# Nanobody variants against the B5 domain of phenylalanine–tRNA ligase

The surface covered by this nanobody was a mostly helical patch with adjoining loops, where charged and hydrophobic side chains lay close together. It belonged to the B5 domain of the phenylalanine–tRNA ligase beta subunit from Sulfurimonas denitrificans.

Target sequence: HEDKIISLNKKEIDEIVGANIDKAKITKILKNLGFDTTKSLADNFVIIVPKFRHDIVNKQDIVEEIVRLVGIDNIPS

Starting nanobody: QVQLVETGGGLVQPGGSLRLSCAASGFTFRVYYMGWARQVPGKGLEWVSRIAVLGSTKYQDSVKGRFTISRDNAKSTVYLQMNSLKPEDTAVYYCAKRYFSGDDLEWLWGQGTQVTVSS

Co-folded model of the target and the binder:
């Protein structure tokens, strides 16, 4: 029942995406997916996972969620 | 289960062209940073090209202008178009996927496909 907390650095996200993603955009994506990011500081995201997201276990899962939404917004037709 | 299967290798004369394909399965392809590496006889493993989720690319200097990496998210496939091939390009070519293994970013390698450039 305990909260799941995952830390993730912006540089790691930017490497995988291949672009400098605005911190504000990453924050908006995470908030819209129901994650609490209020304890984050600078480029270090501290992400509290909602209890109903049993599929979010680790750093990999968070990155996939971010990349999924960044990728959708930027998919060329 | 995650698989990366390379095809398209073969024997080609200097100056020729080959197109390598990497069929990916077992994961959501479009959200992963991908690449190609090669095992050159006597030189070990070296990076060839990388393609990010948004499509930005990087190339080893020795292949710039001759090789083009691309991806087709609908087919879950990474390509390497190799033009103006040289004997020095002879190697086993591996497709690669970037992923977190715990807290660290790692590479998952495919099976490899042989490219031989020889007259």

Every structure and outcome here was computed, and none was measured in a lab. Numbering runs sequentially along each chain, without an antibody scheme. Each design was built on and compared with the best one so far, called the working design. Residues are the nanobody's unless marked as the target's.

## The three binding loops

The starting nanobody had no reliably modelled placement on the target, so its contacts were unknown. Tyr33Arg, in CDR1, was predicted to be about neutral for binding. The placement stayed uncertain, and the substitution was not kept.

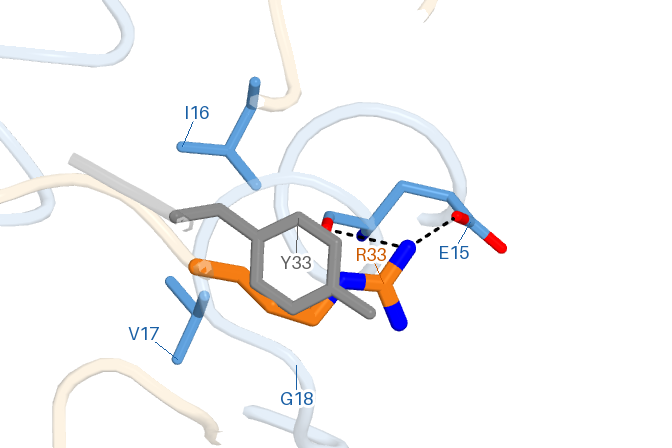
Tyr33Arg near target Glu15 and Ile16, with the old side chain gray, the new one orange and target residues blue. These views use one predicted model apiece and draw its polar contacts as dashes; the text follows the consensus of the predictions, so the two can differ.

Next came Leu54Ile in CDR2. It made little difference to predicted binding and was also left behind. Ile54 only grazed target Ala19 and Ile75, probably too lightly to matter.

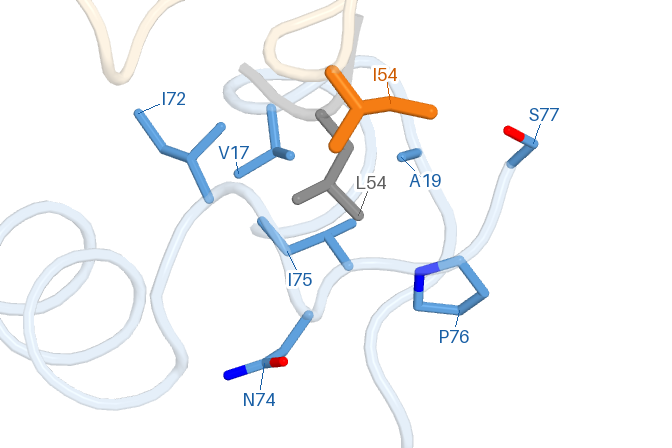
Leu54Ile near target Val17, Ala19, Asn74 and Ile75.

Phe100Arg/Asp103His, both in CDR3, seemed to diminish predicted affinity. There was no dependable complex to explain the loss or assign it to either substitution.

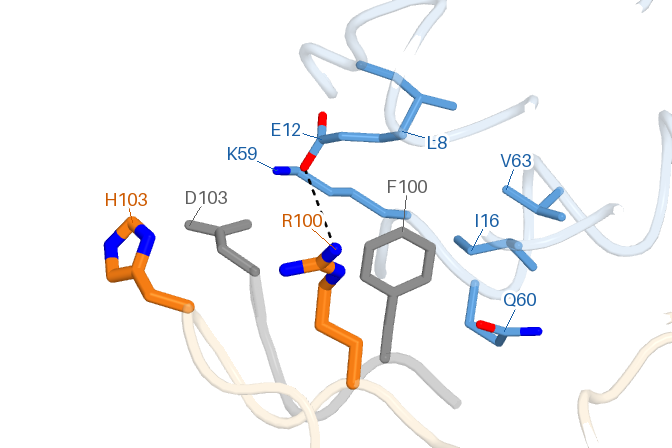
Phe100Arg/Asp103His with target Glu12, Ile16, Lys59 and Gln60.

In the Phe100Leu variant, modelled recognition of the target was poorer than in the starting design. Its contacts were unresolved, but since leucine is also hydrophobic, the ring's size or shape may have mattered.

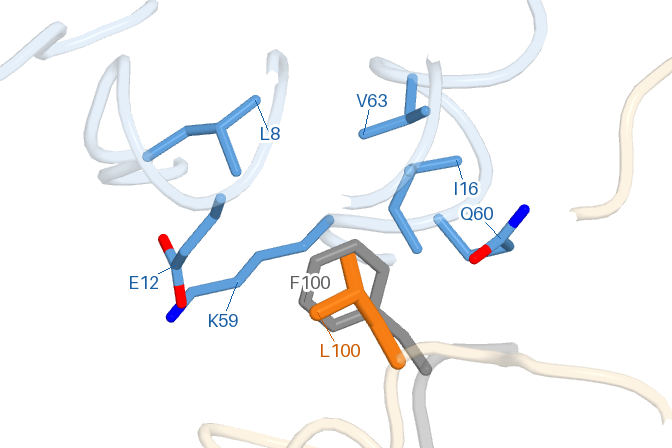
Phe100Leu with target Ile16, Lys59 and Val63.

Arg30Tyr/Ser56Thr, spanning CDR1 and CDR2, was strongly favorable for predicted binding and became the working design. The nanobody now had a defined placement. Tyr30 lay against target Arg68 and hydrogen-bonded to it, while Thr56 rested on target Gly18 and hydrogen-bonded to its backbone. Removing a positive charge near that arginine may have helped, as may threonine's extra methyl group, but neither substitution was tried alone.

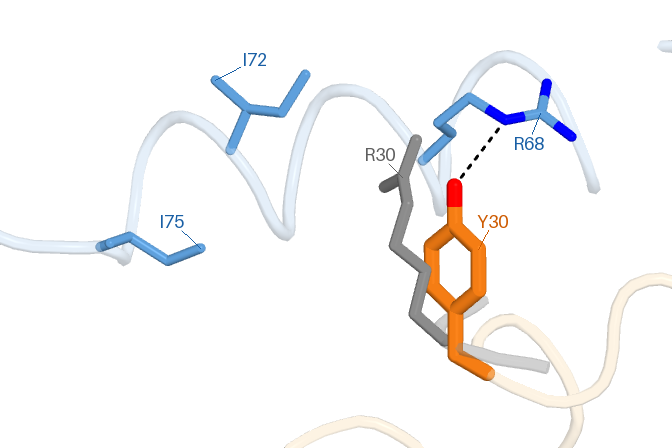
Arg30Tyr with target Arg68, Ile72 and Ile75.

## Around the target's helix and glycine loop

Val31Met/Tyr32Lys changed adjacent CDR1 residues. Val31 had touched target Glu64, Val67 and Arg68, and Tyr32 had both packed against and hydrogen-bonded to target Gln60 and Glu64. The pair badly hurt predicted binding. No reliable placement remained, perhaps because these flexible side chains could not reproduce the fit against the helix.

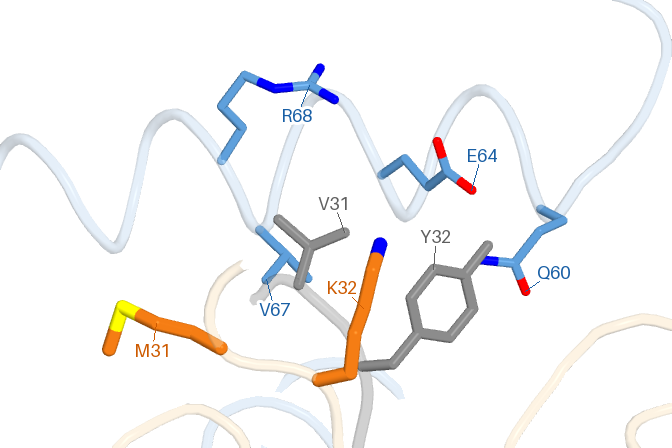
Val31Met/Tyr32Lys laid onto the earlier design's pose, with target Gln60, Glu64, Val67 and Arg68.

Thr56His replaced the CDR2 residue bonded to the backbone of target Gly18. It seemed to diminish computed affinity sharply. The complex became uncertain, and a likely reason was that an imidazole ring could not sit against the glycine as a small hydroxyl side chain had.

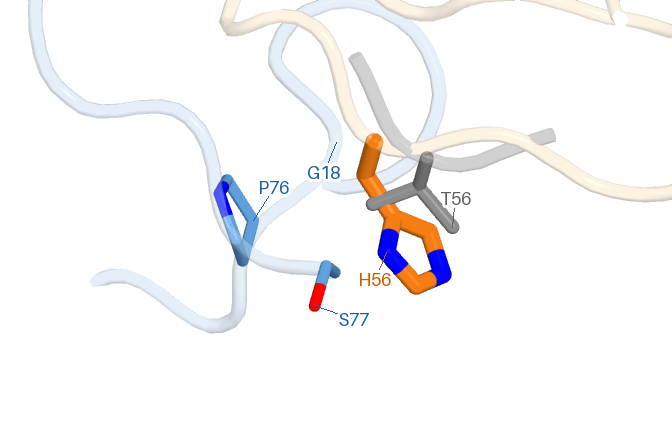
Thr56His with target Gly18, Pro76 and Ser77.

Asp103Phe altered a CDR3 residue that had a backbone hydrogen bond to target Lys59. In this variant, predicted recognition was far poorer than in the working design, and the nanobody lost its defined position. A bulky hydrophobe may have disturbed the loop or suited the nearby lysine less well than an acid.

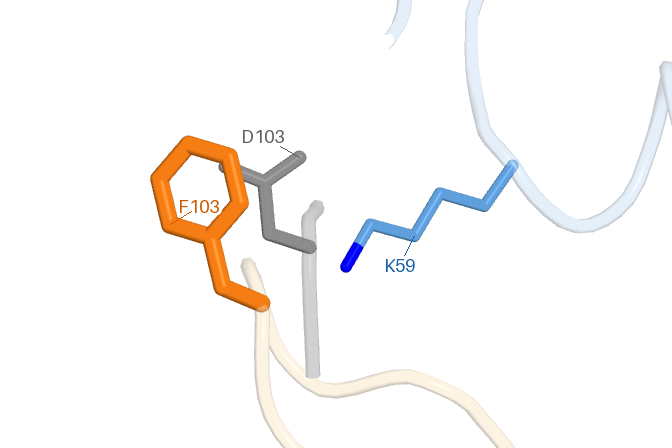
Asp103Phe beside target Lys59.

## CDR1 and CDR3 near target Glu15 and Ile16

Tyr33His/Arg98Asn replaced a ring resting on target Glu15 and Ile16, and a CDR3 arginine salt-bridged to that glutamate. It was strongly unfavorable for modelled binding. His33 kept the packing, but Asn98 only brushed target Ile16, and Val31 and Tyr32 lost some contact with the helix. New contacts, including a salt bridge from Asp103 to target Lys59, apparently could not offset these losses.

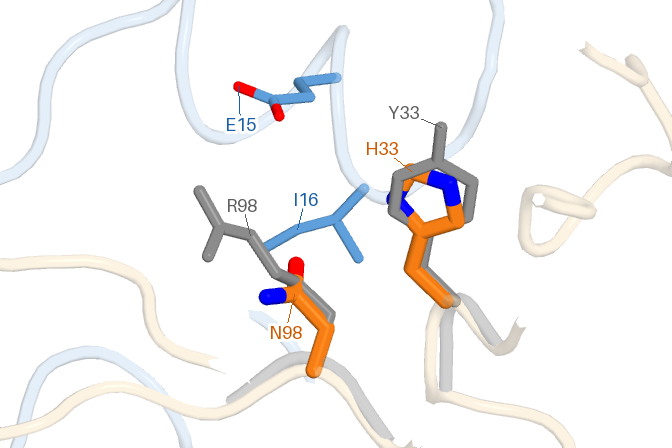
Tyr33His/Arg98Asn with target Glu15 and Ile16.

Then there was Tyr33Glu/Val53Ile/Ser101Pro. Tyr33 had leaned on target Glu15 and Ile16, and Ser101 in CDR3 had no lasting contact. Val53 in CDR2 had nestled among target Ile16, Val17 and Val67, pairing its backbone with that of the isoleucine. The combination severely hurt predicted binding and left no trustworthy pose. Repulsion between glutamates, crowding at position 53 and a proline-constrained loop were all possible causes.

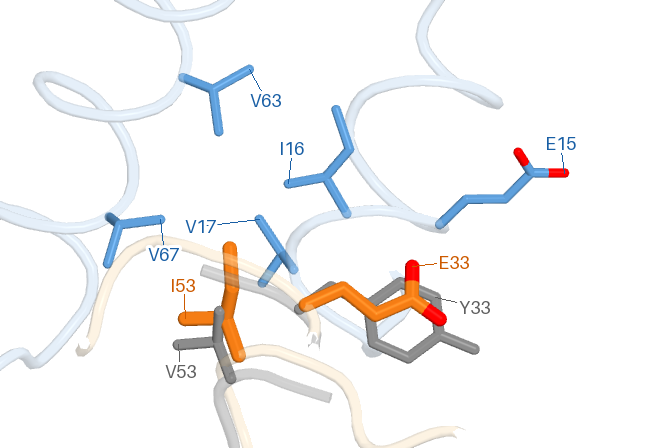
Val53Ile and Tyr33Glu with target Glu15, Ile16, Val17 and Val67.

Tyr33Ile, replacing that same ring by itself, seemed to diminish predicted affinity greatly. Ile33 still touched target Glu15 and Ile16, but Val31 lost target Arg68, and Phe100 lost its backbone hydrogen bond to target Gln60. Branching close to the backbone may have shifted the neighboring loops.

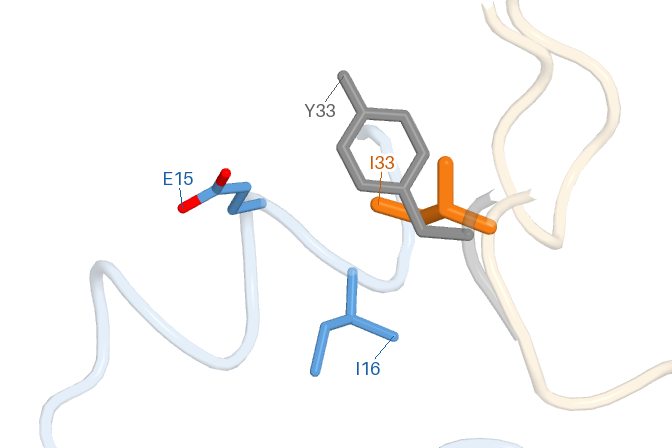
Tyr33Ile with target Glu15 and Ile16.

Tyr33Lys/Arg98Tyr/Phe100Leu changed both partners of target Glu15, along with a phenylalanine that had spread across target Glu12, Ile16, Lys59, Gln60 and Val63. In this variant, computed recognition was poorer than in the working design. Lys33 took over the salt bridge, Tyr98 found no steady partner, and Leu100 no longer reached target Ile16 or Val63. The relocated charge plausibly failed to make up for thinner hydrophobic packing.

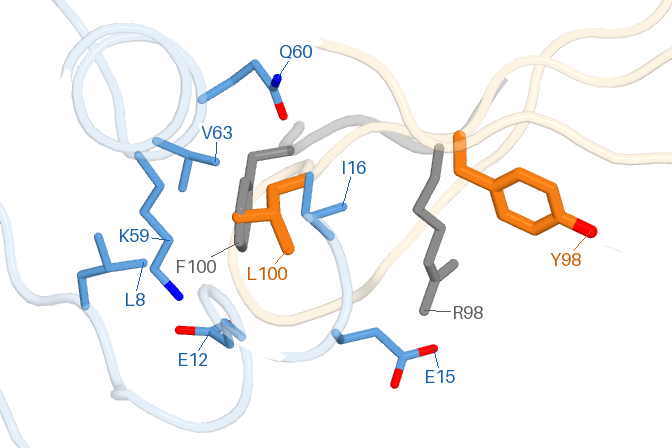
Phe100Leu and Arg98Tyr with target Glu12, Glu15, Ile16 and Val63.

Tyr30Asp/Phe100Asn/Asp103Lys replaced that phenylalanine together with the residues hydrogen-bonded to target Arg68 and Lys59. It was highly unfavorable for predicted binding, and no clear placement survived. Losing the aromatic rings or bringing lysine near lysine could each have contributed.

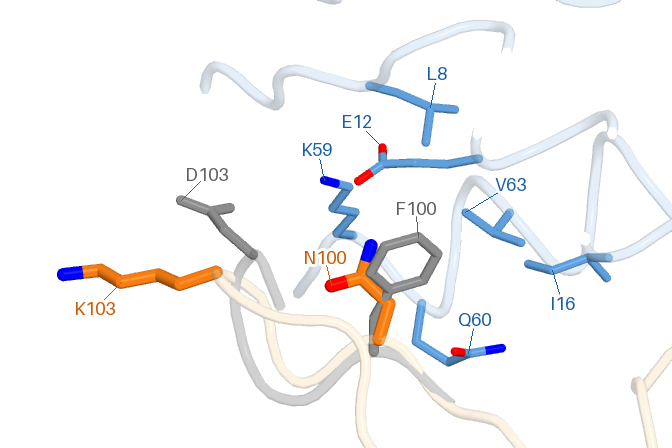
Phe100Asn and Asp103Lys laid onto the earlier design's pose, with target Ile16, Lys59, Gln60 and Val63.

Next was Tyr33Leu, again at the ring over target Glu15 and Ile16. It helped predicted binding and joined the working design. Leu33 kept those contacts, and Arg50 gained a salt bridge to target Glu15. Leucine may have made room for the arginine. Given the isoleucine result, shape probably counted for more than hydrophobicity alone.

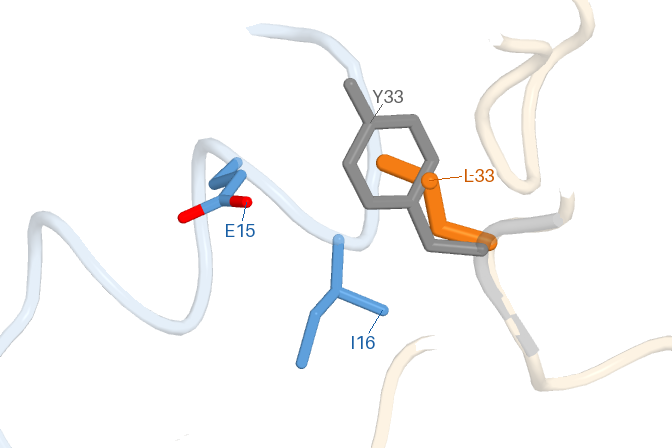
Tyr33Leu with target Glu15 and Ile16.

## CDR2 and its neighboring loops

Ala52Ser added a hydroxyl to a CDR2 residue that had only skimmed target Glu15 through Gly18. It seemed to diminish modelled affinity drastically. Ser52 pressed on target Gly18, Leu33 shifted its packing from target Glu15 and Ile16 to that glycine, and the Arg50 salt bridge disappeared. The rearrangement suggested little room for extra bulk or polarity.

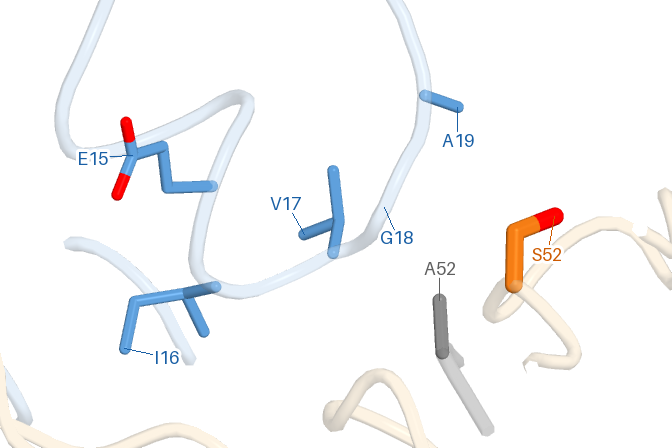
Ala52Ser with target Glu15 through Ala19.

Before Val31Leu/Arg50Met/Leu54Ile, Val31 had contacted target Glu64, Val67 and Arg68, Arg50 had paired with target Glu15, and Leu54 had packing and a backbone hydrogen bond with target Val17. In this variant, predicted recognition improved, making it the working design. Leu31 kept the same partners and Met50 had no stable contact. Ile54 added target Gly18 and Asn74, while Val53 gained a backbone hydrogen bond to target Val17. A closer fit along the loop may have outweighed the lost salt bridge, though no single substitution could be credited. Leu54Ile alone had been neutral in the starting design.

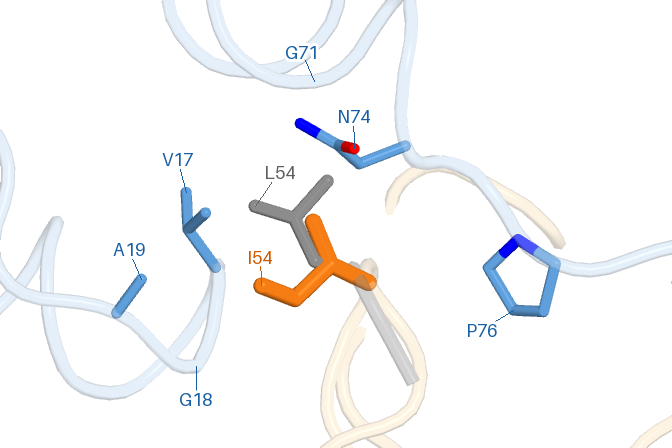
Leu54Ile with target Val17, Gly18 and Asn74.

Arg98Leu/Phe100Tyr/Asp103Asn changed the CDR3 residues that had supplied the salt bridge to target Glu15, the broad aromatic packing and a backbone hydrogen bond to target Lys59. It was strongly unfavorable for predicted binding. Tyr100 hydrogen-bonded to target Glu15 but stopped packing against target Gln60 and Val63. Leu98 made no persistent contact, and Asn103 only glancing ones. The new hydrogen bond was probably a poor trade for the lost charge pairing and packing.

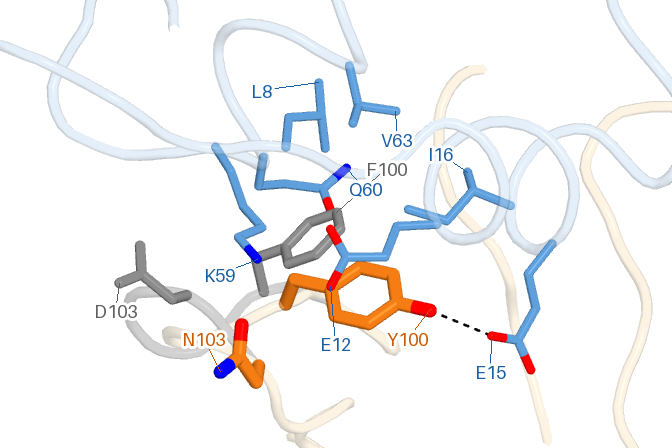
Phe100Tyr and Asp103Asn with target Glu15, Lys59, Gln60 and Val63.

## The whole interface

The best design overall carried Arg30Tyr/Val31Leu/Tyr33Leu/Arg50Met/Leu54Ile/Ser56Thr. It was predicted to bind far better than the start, with a confidently modelled interface.

Final sequence: QVQLVETGGGLVQPGGSLRLSCAASGFTFYLYLMGWARQVPGKGLEWVSMIAVIGTTKYQDSVKGRFTISRDNAKSTVYLQMNSLKPEDTAVYYCAKRYFSGDDLEWLWGQGTQVTVSS

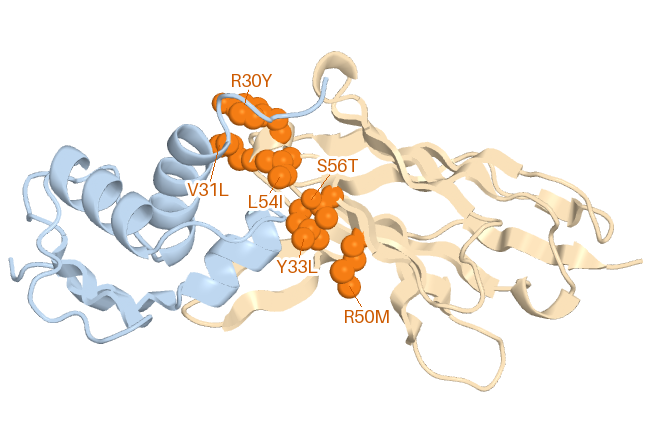
The final complex, with the target pale blue, the nanobody pale orange and side chains that differ from the start as orange spheres.

In CDR1, the predictions favored tyrosines at 30 and 32 for hydrogen bonds to target Arg68, Gln60 and Glu64, with an aliphatic residue between them. Over target Glu15 and Ile16, position 33 did best as leucine and poorly as isoleucine.

In CDR2, they favored a close fit along target Ile16 to Gly18: alanine at 52, aliphatic residues at 53 and 54 with their backbones paired to the target's, and threonine at 56. Serine at 52 and histidine at 56 were choices to avoid, whereas the salt bridge from position 50 appeared dispensable.

In CDR3, the predictions favored phenylalanine at 100 reaching target Ile16 and Val63, aspartate at 103 beside target Lys59, and arginine at 98 opposite target Glu15, although that arginine was never changed alone. They disfavored every design that replaced any of these residues.